# Designing a minibinder against an HxlR family regulator

A phenylalanine at the start of a helix marks this site on the HxlR family transcriptional regulator from Sporomusa ovata. Around it lie basic side chains, strand residues and a loop with two consecutive prolines. Every structure and outcome here is computed from models of the interface, and none is measured.

Target sequence: MEITKCPIEITLSLISGKWTILIIRELLEAGKRFGELHKSIRPISAKILTQQLREMETNGLIERKVFSEIPPRVEYSLTPLGKSLLPIMVAMRNWGLNATSKHKTKCHYCKQCEPV

Starting 77-residue binder: DSSSDDEERRFLRVAERAFANYLEAIAAGDEDEIDWDLLDAAWVLAEAGPISDSPKVKRFKAFLRSVLEDDDDEDDQ

Backbone model:
Amino acid sequence: MEITKCPIEITLSLISGKWTILIIRELLEAGKRFGELHKSIRPISAKILTQQLREMETNGLIERKVFSEIPPRVEYSLTPLGKSLLPIMVAMRNWGLNATSKHKTKCHYCKQCEPV
Amino acid sequence: DSSSDDEERRFLRVAERAFANYLEAIAAGDEDEIDWDLLDAAWVLAEAGPISDSPKVKRFKAFLRSVLEDDDDEDDQ
Repeated sequence: MEITKCPIEITLSLISGKWTILIIRELLEAGKRFGELHKSIRPISAKILTQQLREMETNGLIERKVFSEIPPRVEYSLTPLGKSLLPIMVAMRNWGLNATSKHKTKCHYCKQCEPV
Repeated sequence: DSSSDDEERRFLRVAERAFANYLEAIAAGDEDEIDWDLLDAAWVLAEAGPISDSPKVKRFKAFLRSVLEDDDDEDDQ
């Protein structure tokens, strides 16, 4: 197996959308309906939310659950892959907080993303 | 096939309700009253089943697309 890119770039390709992190945060504890997400992530438009949910579903980060009701109840939930991003998000947040405190620490992450 | 007709009937019922709600909210100038869950549910029904492409179905699908999706071309970008 050969790795030709830093794995961070793979992660960024999955979560680089403006709204992607916010959607993941909203879904951490429970699945939510479209209206709940739209209300919680203002001022996101319905069109952008639809697009983001589709992209995240295609990337395997979320799944759409349809319950047999009339009308159907539709919920969006994180997949196990989506949930596994939480430690990464925490690490990114902690690094950013340290950077804004003017304590500069050299990041060795790229040197640790070595091919095997 | 009565199950296929039932799925189309269910779609049309939900889509009509979603359309009426959307128009009422817009006419009242109250976008916070739009029932996004109902619109999403209608869209899910439109995508999930073997629903005919009757003119009425096509019109409601176009409405849902105009509200929930990009109106631009269906390019993969």

Swaps are always in the binder. Each trial is built on, and compared with, the parent sequence, meaning the best design so far.

## The middle helix and its neighbors

Trial 1 combines D40W and E47K. Binder D40 rests against target F34 and Y76, hydrogen bonding to the latter, while E47 forms salt bridges with target R54 and R64. If the binder takes on both swaps, its engagement will likely be impaired. The tryptophan keeps the old contacts and adds target T50 and V74, but the lysine finds no partner, and binder V44 loses target V66. A positive charge beside two arginines is a plausible culprit.

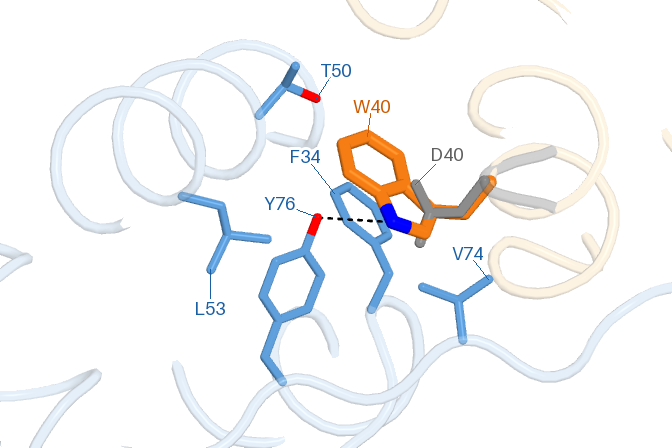
D40W beside target F34, T50, V74 and Y76, with the old side chain gray, the new one orange and target residues blue. Dashes in these pictures mark polar contacts in a single prediction; only those that persist from model to model count as bonds in the text.

Trial 2 tries E47V and E69A, removing two glutamates that both pair with target R54. Basically, predicted binding goes nowhere. The valine has no steady contact, the alanine only grazes target K47, and binder V44 again loses target V66. These salt bridges seem dispensable, perhaps because water competes for the charges.

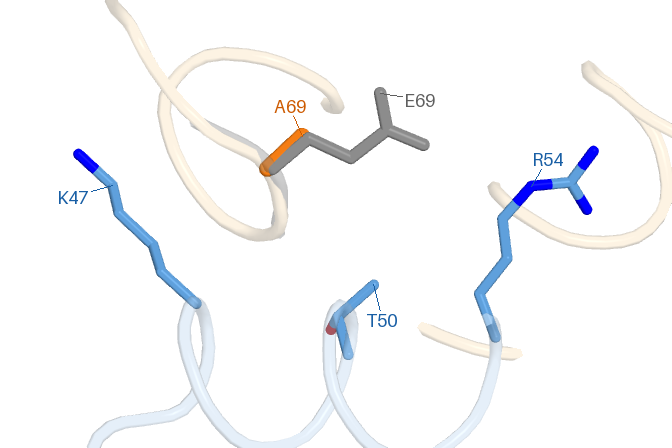
E69A with target K47, T50 and R54.

Trial 3 pairs R17V with L68S. Binder R17 brushes target P71, while L68 lies against target F34 and hydrogen bonds through its backbone to target T50. What this produces is weaker predicted binding. The valine contacts nothing steadily and the serine leaves F34. Binder S66 also loses its backbone hydrogen bond to target K47, and E69 its salt bridge. The leucine probably anchors this stretch.

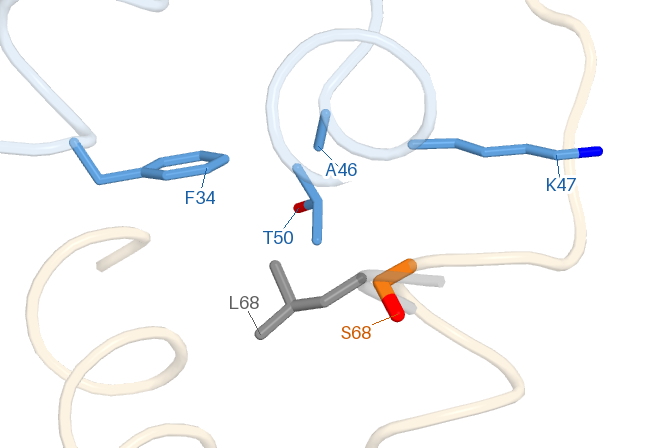
L68S with target F34, A46, K47 and T50.

Trial 4 makes L38Q and L45Y, whose leucines cover target P71 and P72 respectively. Predicted affinity declines from the parent sequence. Neither replacement holds its proline, and the binder's D32 and V44 lose target R42 and V66. Proline rings offer small nonpolar surfaces, which leucine likely fits better.

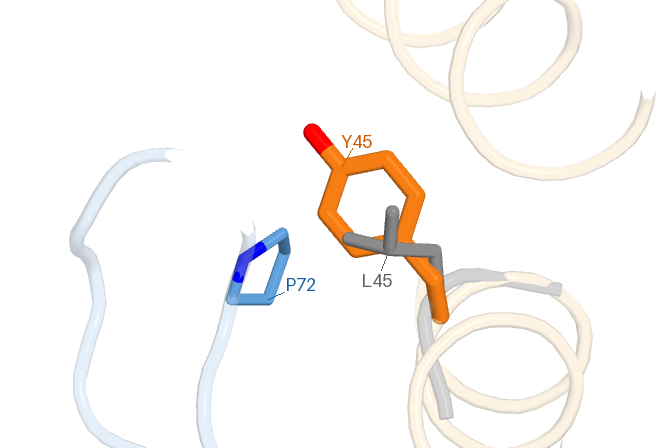
L45Y with target P72.

## The start of the target's F34 helix and the surrounding surface

Trial 5 brings D37N, D40E and E47F. Binder D37 pairs with target R33 and hydrogen bonds to the backbone of target F34 and G35; D40 and E47 have the contacts described in trial 1. Together the swaps weaken modelled binding. The asparagine retains R33 packing and the G35 bond only, the longer glutamate adds target V74, and the phenylalanine has no partner. Binder V44 shifts from V74 to target P72. No single cause can be picked out.

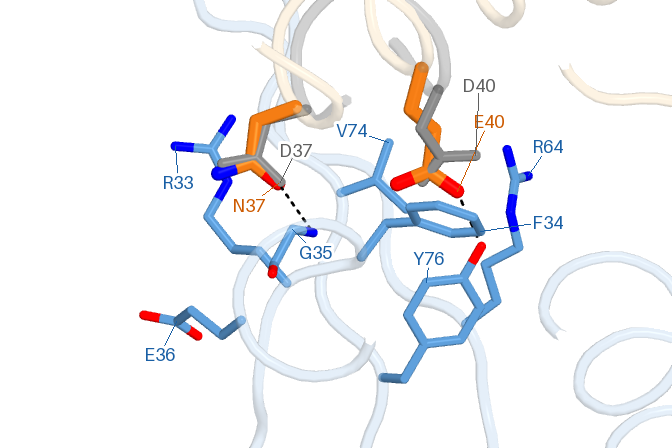
D40E and D37N with target R33, F34, G35, V74 and Y76.

Trial 6 combines R10L, at a position without steady target contact, with D37N, at the aspartate bridging to target R33. The predicted binding verdict: improved, so both swaps enter the parent sequence. The leucine makes no steady contact either. The asparagine gives up the salt bridge but keeps R33 packing and both backbone hydrogen bonds, so charge appears unnecessary here. The contacts don't explain the gain, and neither swap can claim it alone.

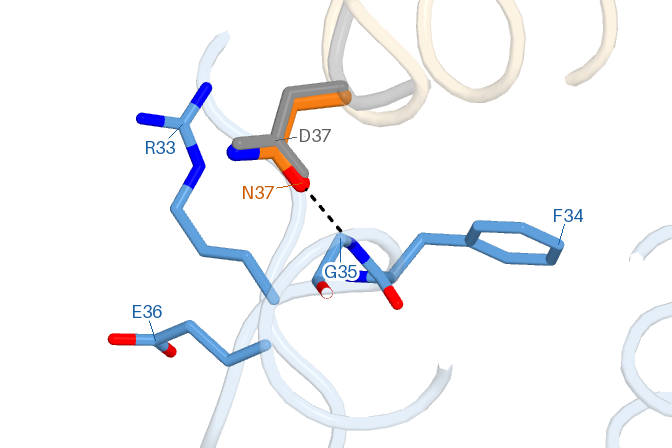
D37N with target R33, F34, G35 and E36.

Trial 7 tests R13Q and L68R. Binder R13 skims target I70, and L68 sits on target F34. With these swaps, engagement will likely be severely impaired. The glutamine loses I70, while the arginine still reaches F34 and hydrogen bonds to target T50. Placing a positive charge on this nonpolar patch, near target K47, may be costly.

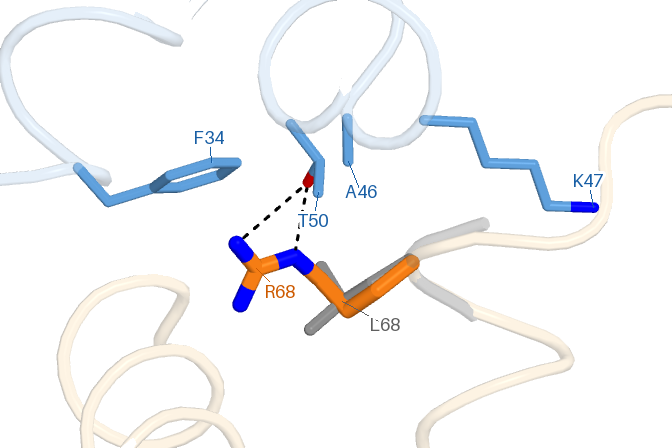
L68R with target F34, A46, K47 and T50.

Trial 8 changes the binder's first helix through R13S, F19Y and A27G. Of the old residues, only R13 reaches the target, lightly, at I70. Basically, predicted binding stays put. None of the replacements makes steady contact. Losing R13 seems affordable, which points toward L68R as the trouble in trial 7.

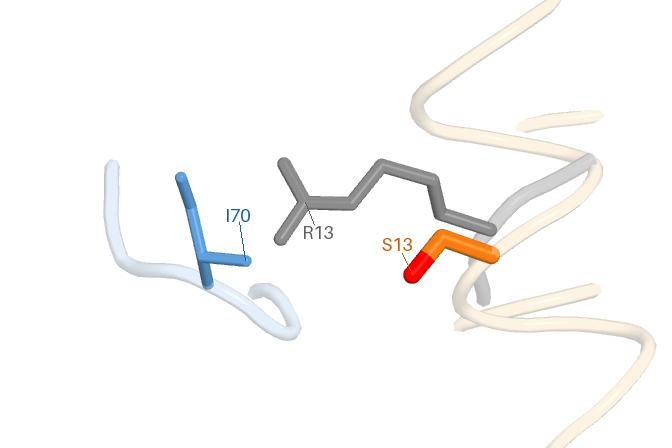
R13S with target I70.

Trial 9 makes N37M and E69V. Binder N37 bonds to the target's F34 and G35 backbone, and in this parent sequence E69 only brushes target K47. The result is much weaker predicted binding, and the binder has no reliable placement. Methionine cannot reproduce the amide's hydrogen bonds, a likely reason given that position 69 earlier accepted alanine.

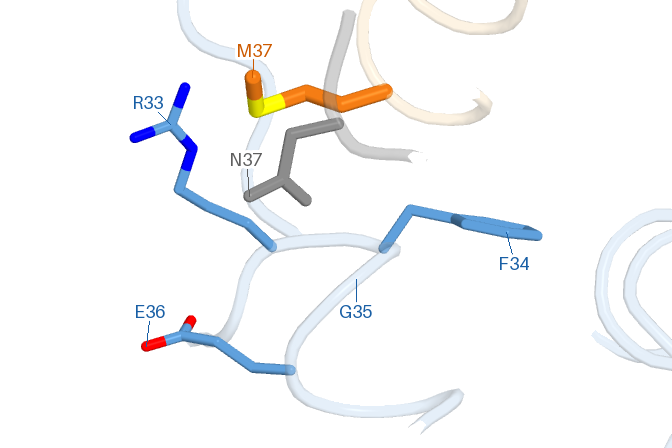
N37M with target R33, F34, G35 and E36.

Trial 10 pairs N37H, at that same backbone-binding asparagine, with W43D, whose tryptophan grazes target R54. Predicted affinity falls far below the parent sequence. The model cannot settle on a pose, so new contacts are unknown. Histidine may have the wrong shape for the backbone site, though losing the large aromatic at 43 could also matter.

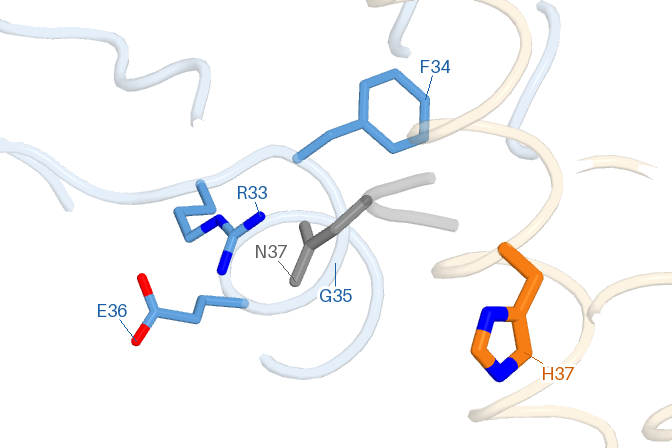
N37H laid onto the earlier design's pose, with target R33, F34, G35 and E36.

## The basic flank, the strands and the proline loop

Trial 11 tries V67A and E69R. Both old residues lightly touch target K47, and V67 also skims target A46. The pair weakens modelled binding. The alanine keeps those faint contacts, but the arginine lands near target R54, suggesting charge repulsion.

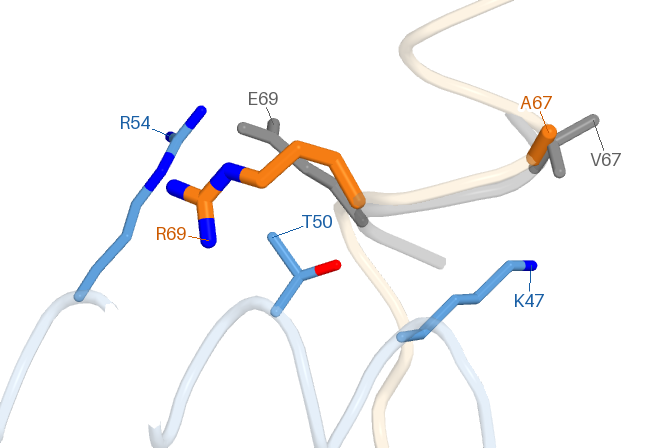
E69R and V67A with target K47, T50 and R54.

Trial 12 combines N37D and L68W, replacing two residues that meet target F34, at its backbone and its side chain respectively. The predicted verdict: greatly worsened. The aspartate regains the salt bridge to target R33 but loses the F34 hydrogen bond. The tryptophan lies on F34 and target T50, yet the backbone bonds from binder 68 to T50 and binder S66 to target K47 disappear. Its bulk may displace this segment, although the reversal at 37 could contribute.

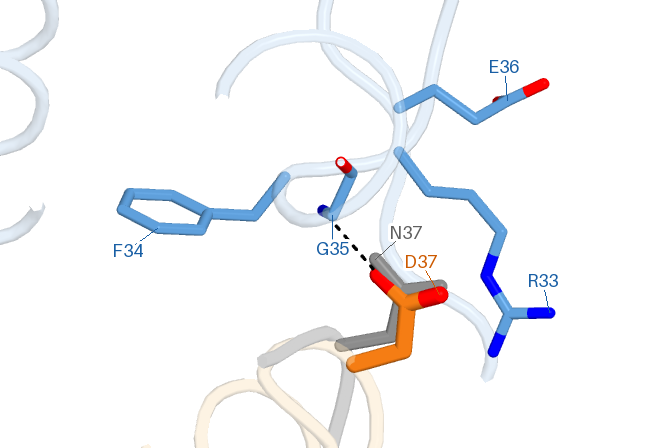
N37D with target R33, F34, G35 and E36.

Trial 13 makes R17G, V44Y and D70F. Here binder R17 rests on target P71, V44 nestles against target R64 and V74, and D70 brushes target K47. If the binder takes on all three, engagement will likely be badly impaired. No trustworthy pose emerges. Tyrosine might crowd the strands, and glycine might loosen the first helix, but these effects cannot be separated.

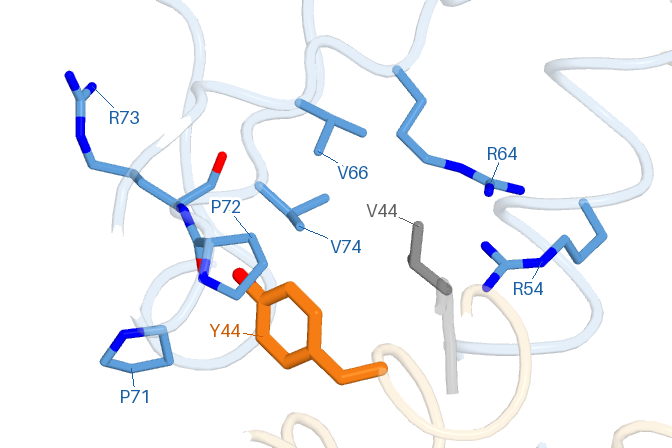
V44Y laid onto the earlier design's pose, with target R54, R64, V66, P72 and V74.

Trial 14 uses E47W and E69Q, replacing the partner of target R54 and R64 and a light contact with target K47. Basically, predicted binding moves neither way. The tryptophan finds no steady contact, and the glutamine still grazes K47. Both positions appear tolerant of uncharged residues.

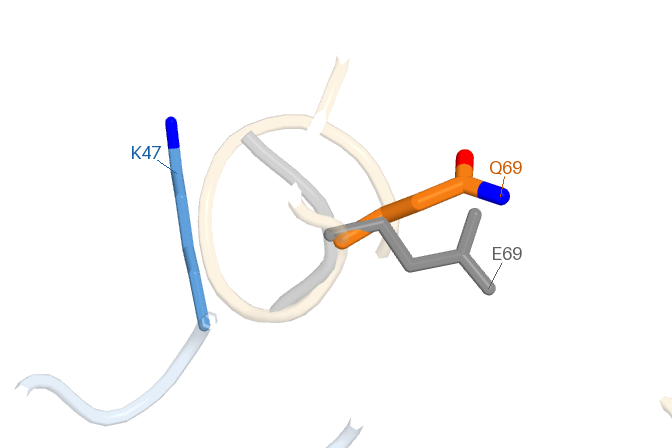
E69Q with target K47.

Trial 15 brings V14I, L45E and E69D. Binder V14 covers target P71, L45 covers target P72, and E69 skims target K47. What these produce is weaker predicted binding. Yet the isoleucine reaches both prolines, the glutamate stays on P72, and the aspartate pairs with target R54. A carboxylate against a nonpolar proline ring may cost more than the added contacts repay.

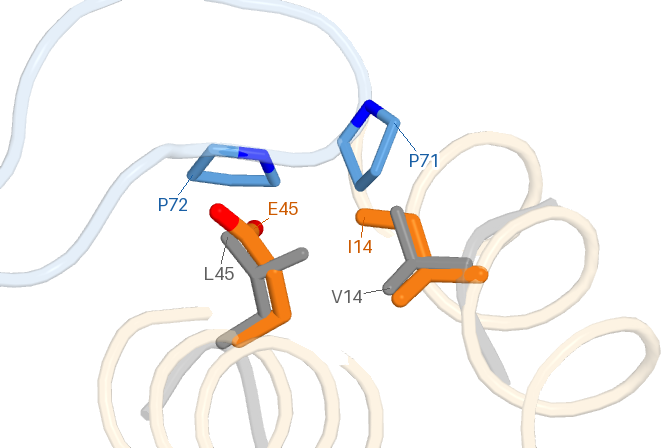
V14I and L45E with target P71 and P72.

Trial 16 tests N37G, A41V and D70E. Binder N37 holds the target backbone, A41 sits just within reach of target P72 and V74, and D70 brushes target K47. Predicted affinity drops steeply, with no dependable pose. Glycine removes the hydrogen-bonding side chain, echoing trials 9 and 10, and valine may also be too wide at 41.

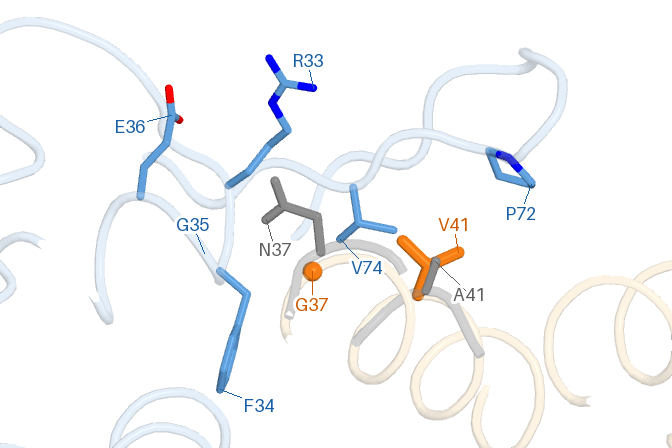
N37G and A41V with target R33, F34, G35, P72 and V74.

Trial 17 pairs V14I, on target P71, with E47S, at the glutamate bridging target R54 and R64. The swaps leave modelled binding about as it is. Isoleucine keeps P71, while serine has no steady partner. This suggests that the decline in trial 15 came from L45E or E69D.

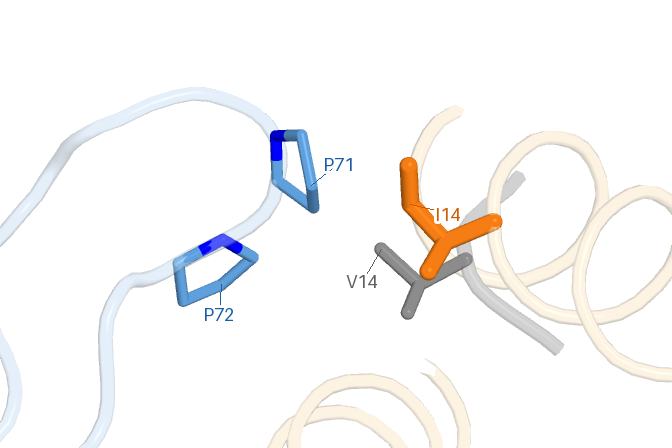
V14I with target P71 and P72.

Trial 18 combines D40W, A41S and W43Y. Binder D40 contacts target F34 and Y76, A41 is at the edge of target P72 and V74, and W43 grazes target R54. The predicted verdict: improved, and all three join the parent sequence.

The new tryptophan spans target F34, T50, V74 and Y76, keeping the Y76 hydrogen bond. The serine sits against P72 and bonds to its backbone, while the tyrosine lies on T50 and hydrogen bonds to R54. Binder N37 loses its F34 backbone bond. Fuller packing and new hydrogen bonds plausibly explain the gain, though the credit is shared. D40W's presence here also strengthens the case against E47K in trial 1.

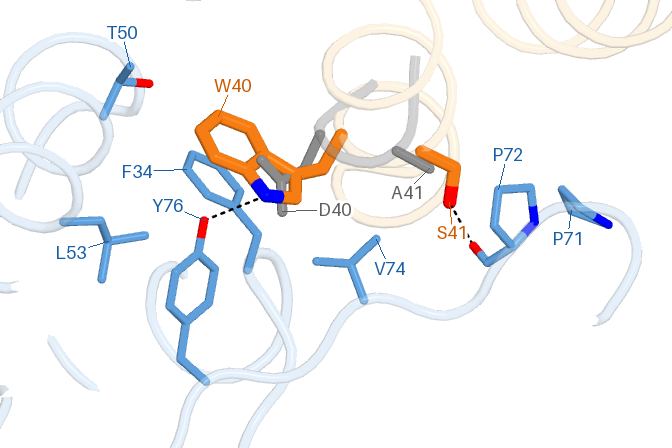
D40W and A41S with target F34, T50, P72, V74 and Y76.

Trial 19 makes S2P, A27S and A48E, all at positions without steady target contact. With these swaps, engagement will likely be preserved, and the parent sequence stays. The glutamate pairs with target R64 and binder L10 now meets target I70, while the other two replacements stay clear. Again, a peripheral salt bridge seems to buy little.

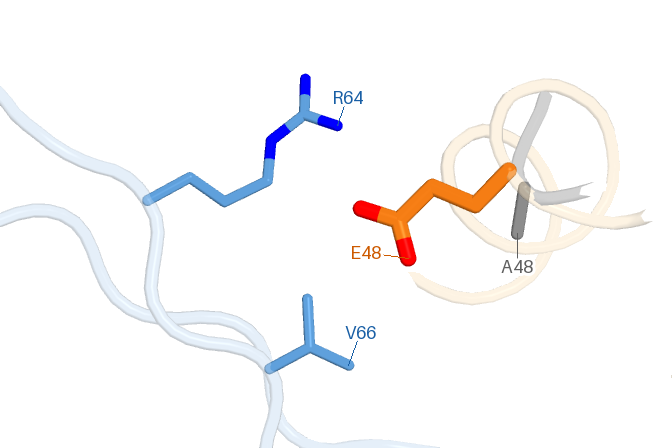
A48E with target R64 and V66.

## What this target wants from a binder

The best design comes from trial 18 and carries R10L, D37N, D40W, A41S and W43Y. It has a confidently modelled interface and is predicted to bind far better than the start.

Final sequence: DSSSDDEERLFLRVAERAFANYLEAIAAGDEDEIDWNLLWSAYVLAEAGPISDSPKVKRFKAFLRSVLEDDDDEDDQ

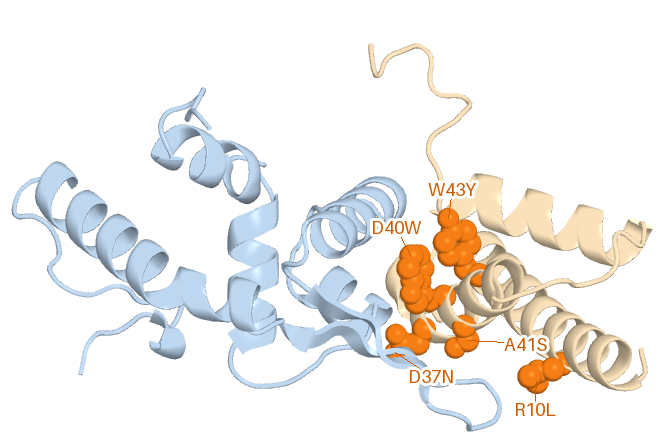
The final complex, with the target pale blue, the binder pale orange and side chains that differ from the start as orange spheres.

The predictions favor nonpolar cover around target F34, supplied by binder W36, W40 and L68, although W36 is never varied. Every trial replacing L68, whether with serine, arginine or tryptophan, fares worse. Position 37 appears to need a compact hydrogen-bond acceptor facing the target backbone at G35. The best design uses asparagine, and variants with methionine, histidine or glycine lose a reliable pose.

Along the proline loop and strands, the predictions favor aliphatic side chains: valine or isoleucine at 14, leucine at 38 and 45, and valine at 44. Serine at 41 and tyrosine at 43, together with W40, add hydrogen bonds to target P72 and R54.

Binder positions 47 and 69 accept various neutral residues, so their salt bridges look optional. The models argue against positive charge there or at 68, polar replacements for the proline-facing leucines, and extra bulk at 44 or 68. Because swaps always come in groups, these preferences for single positions remain inferences.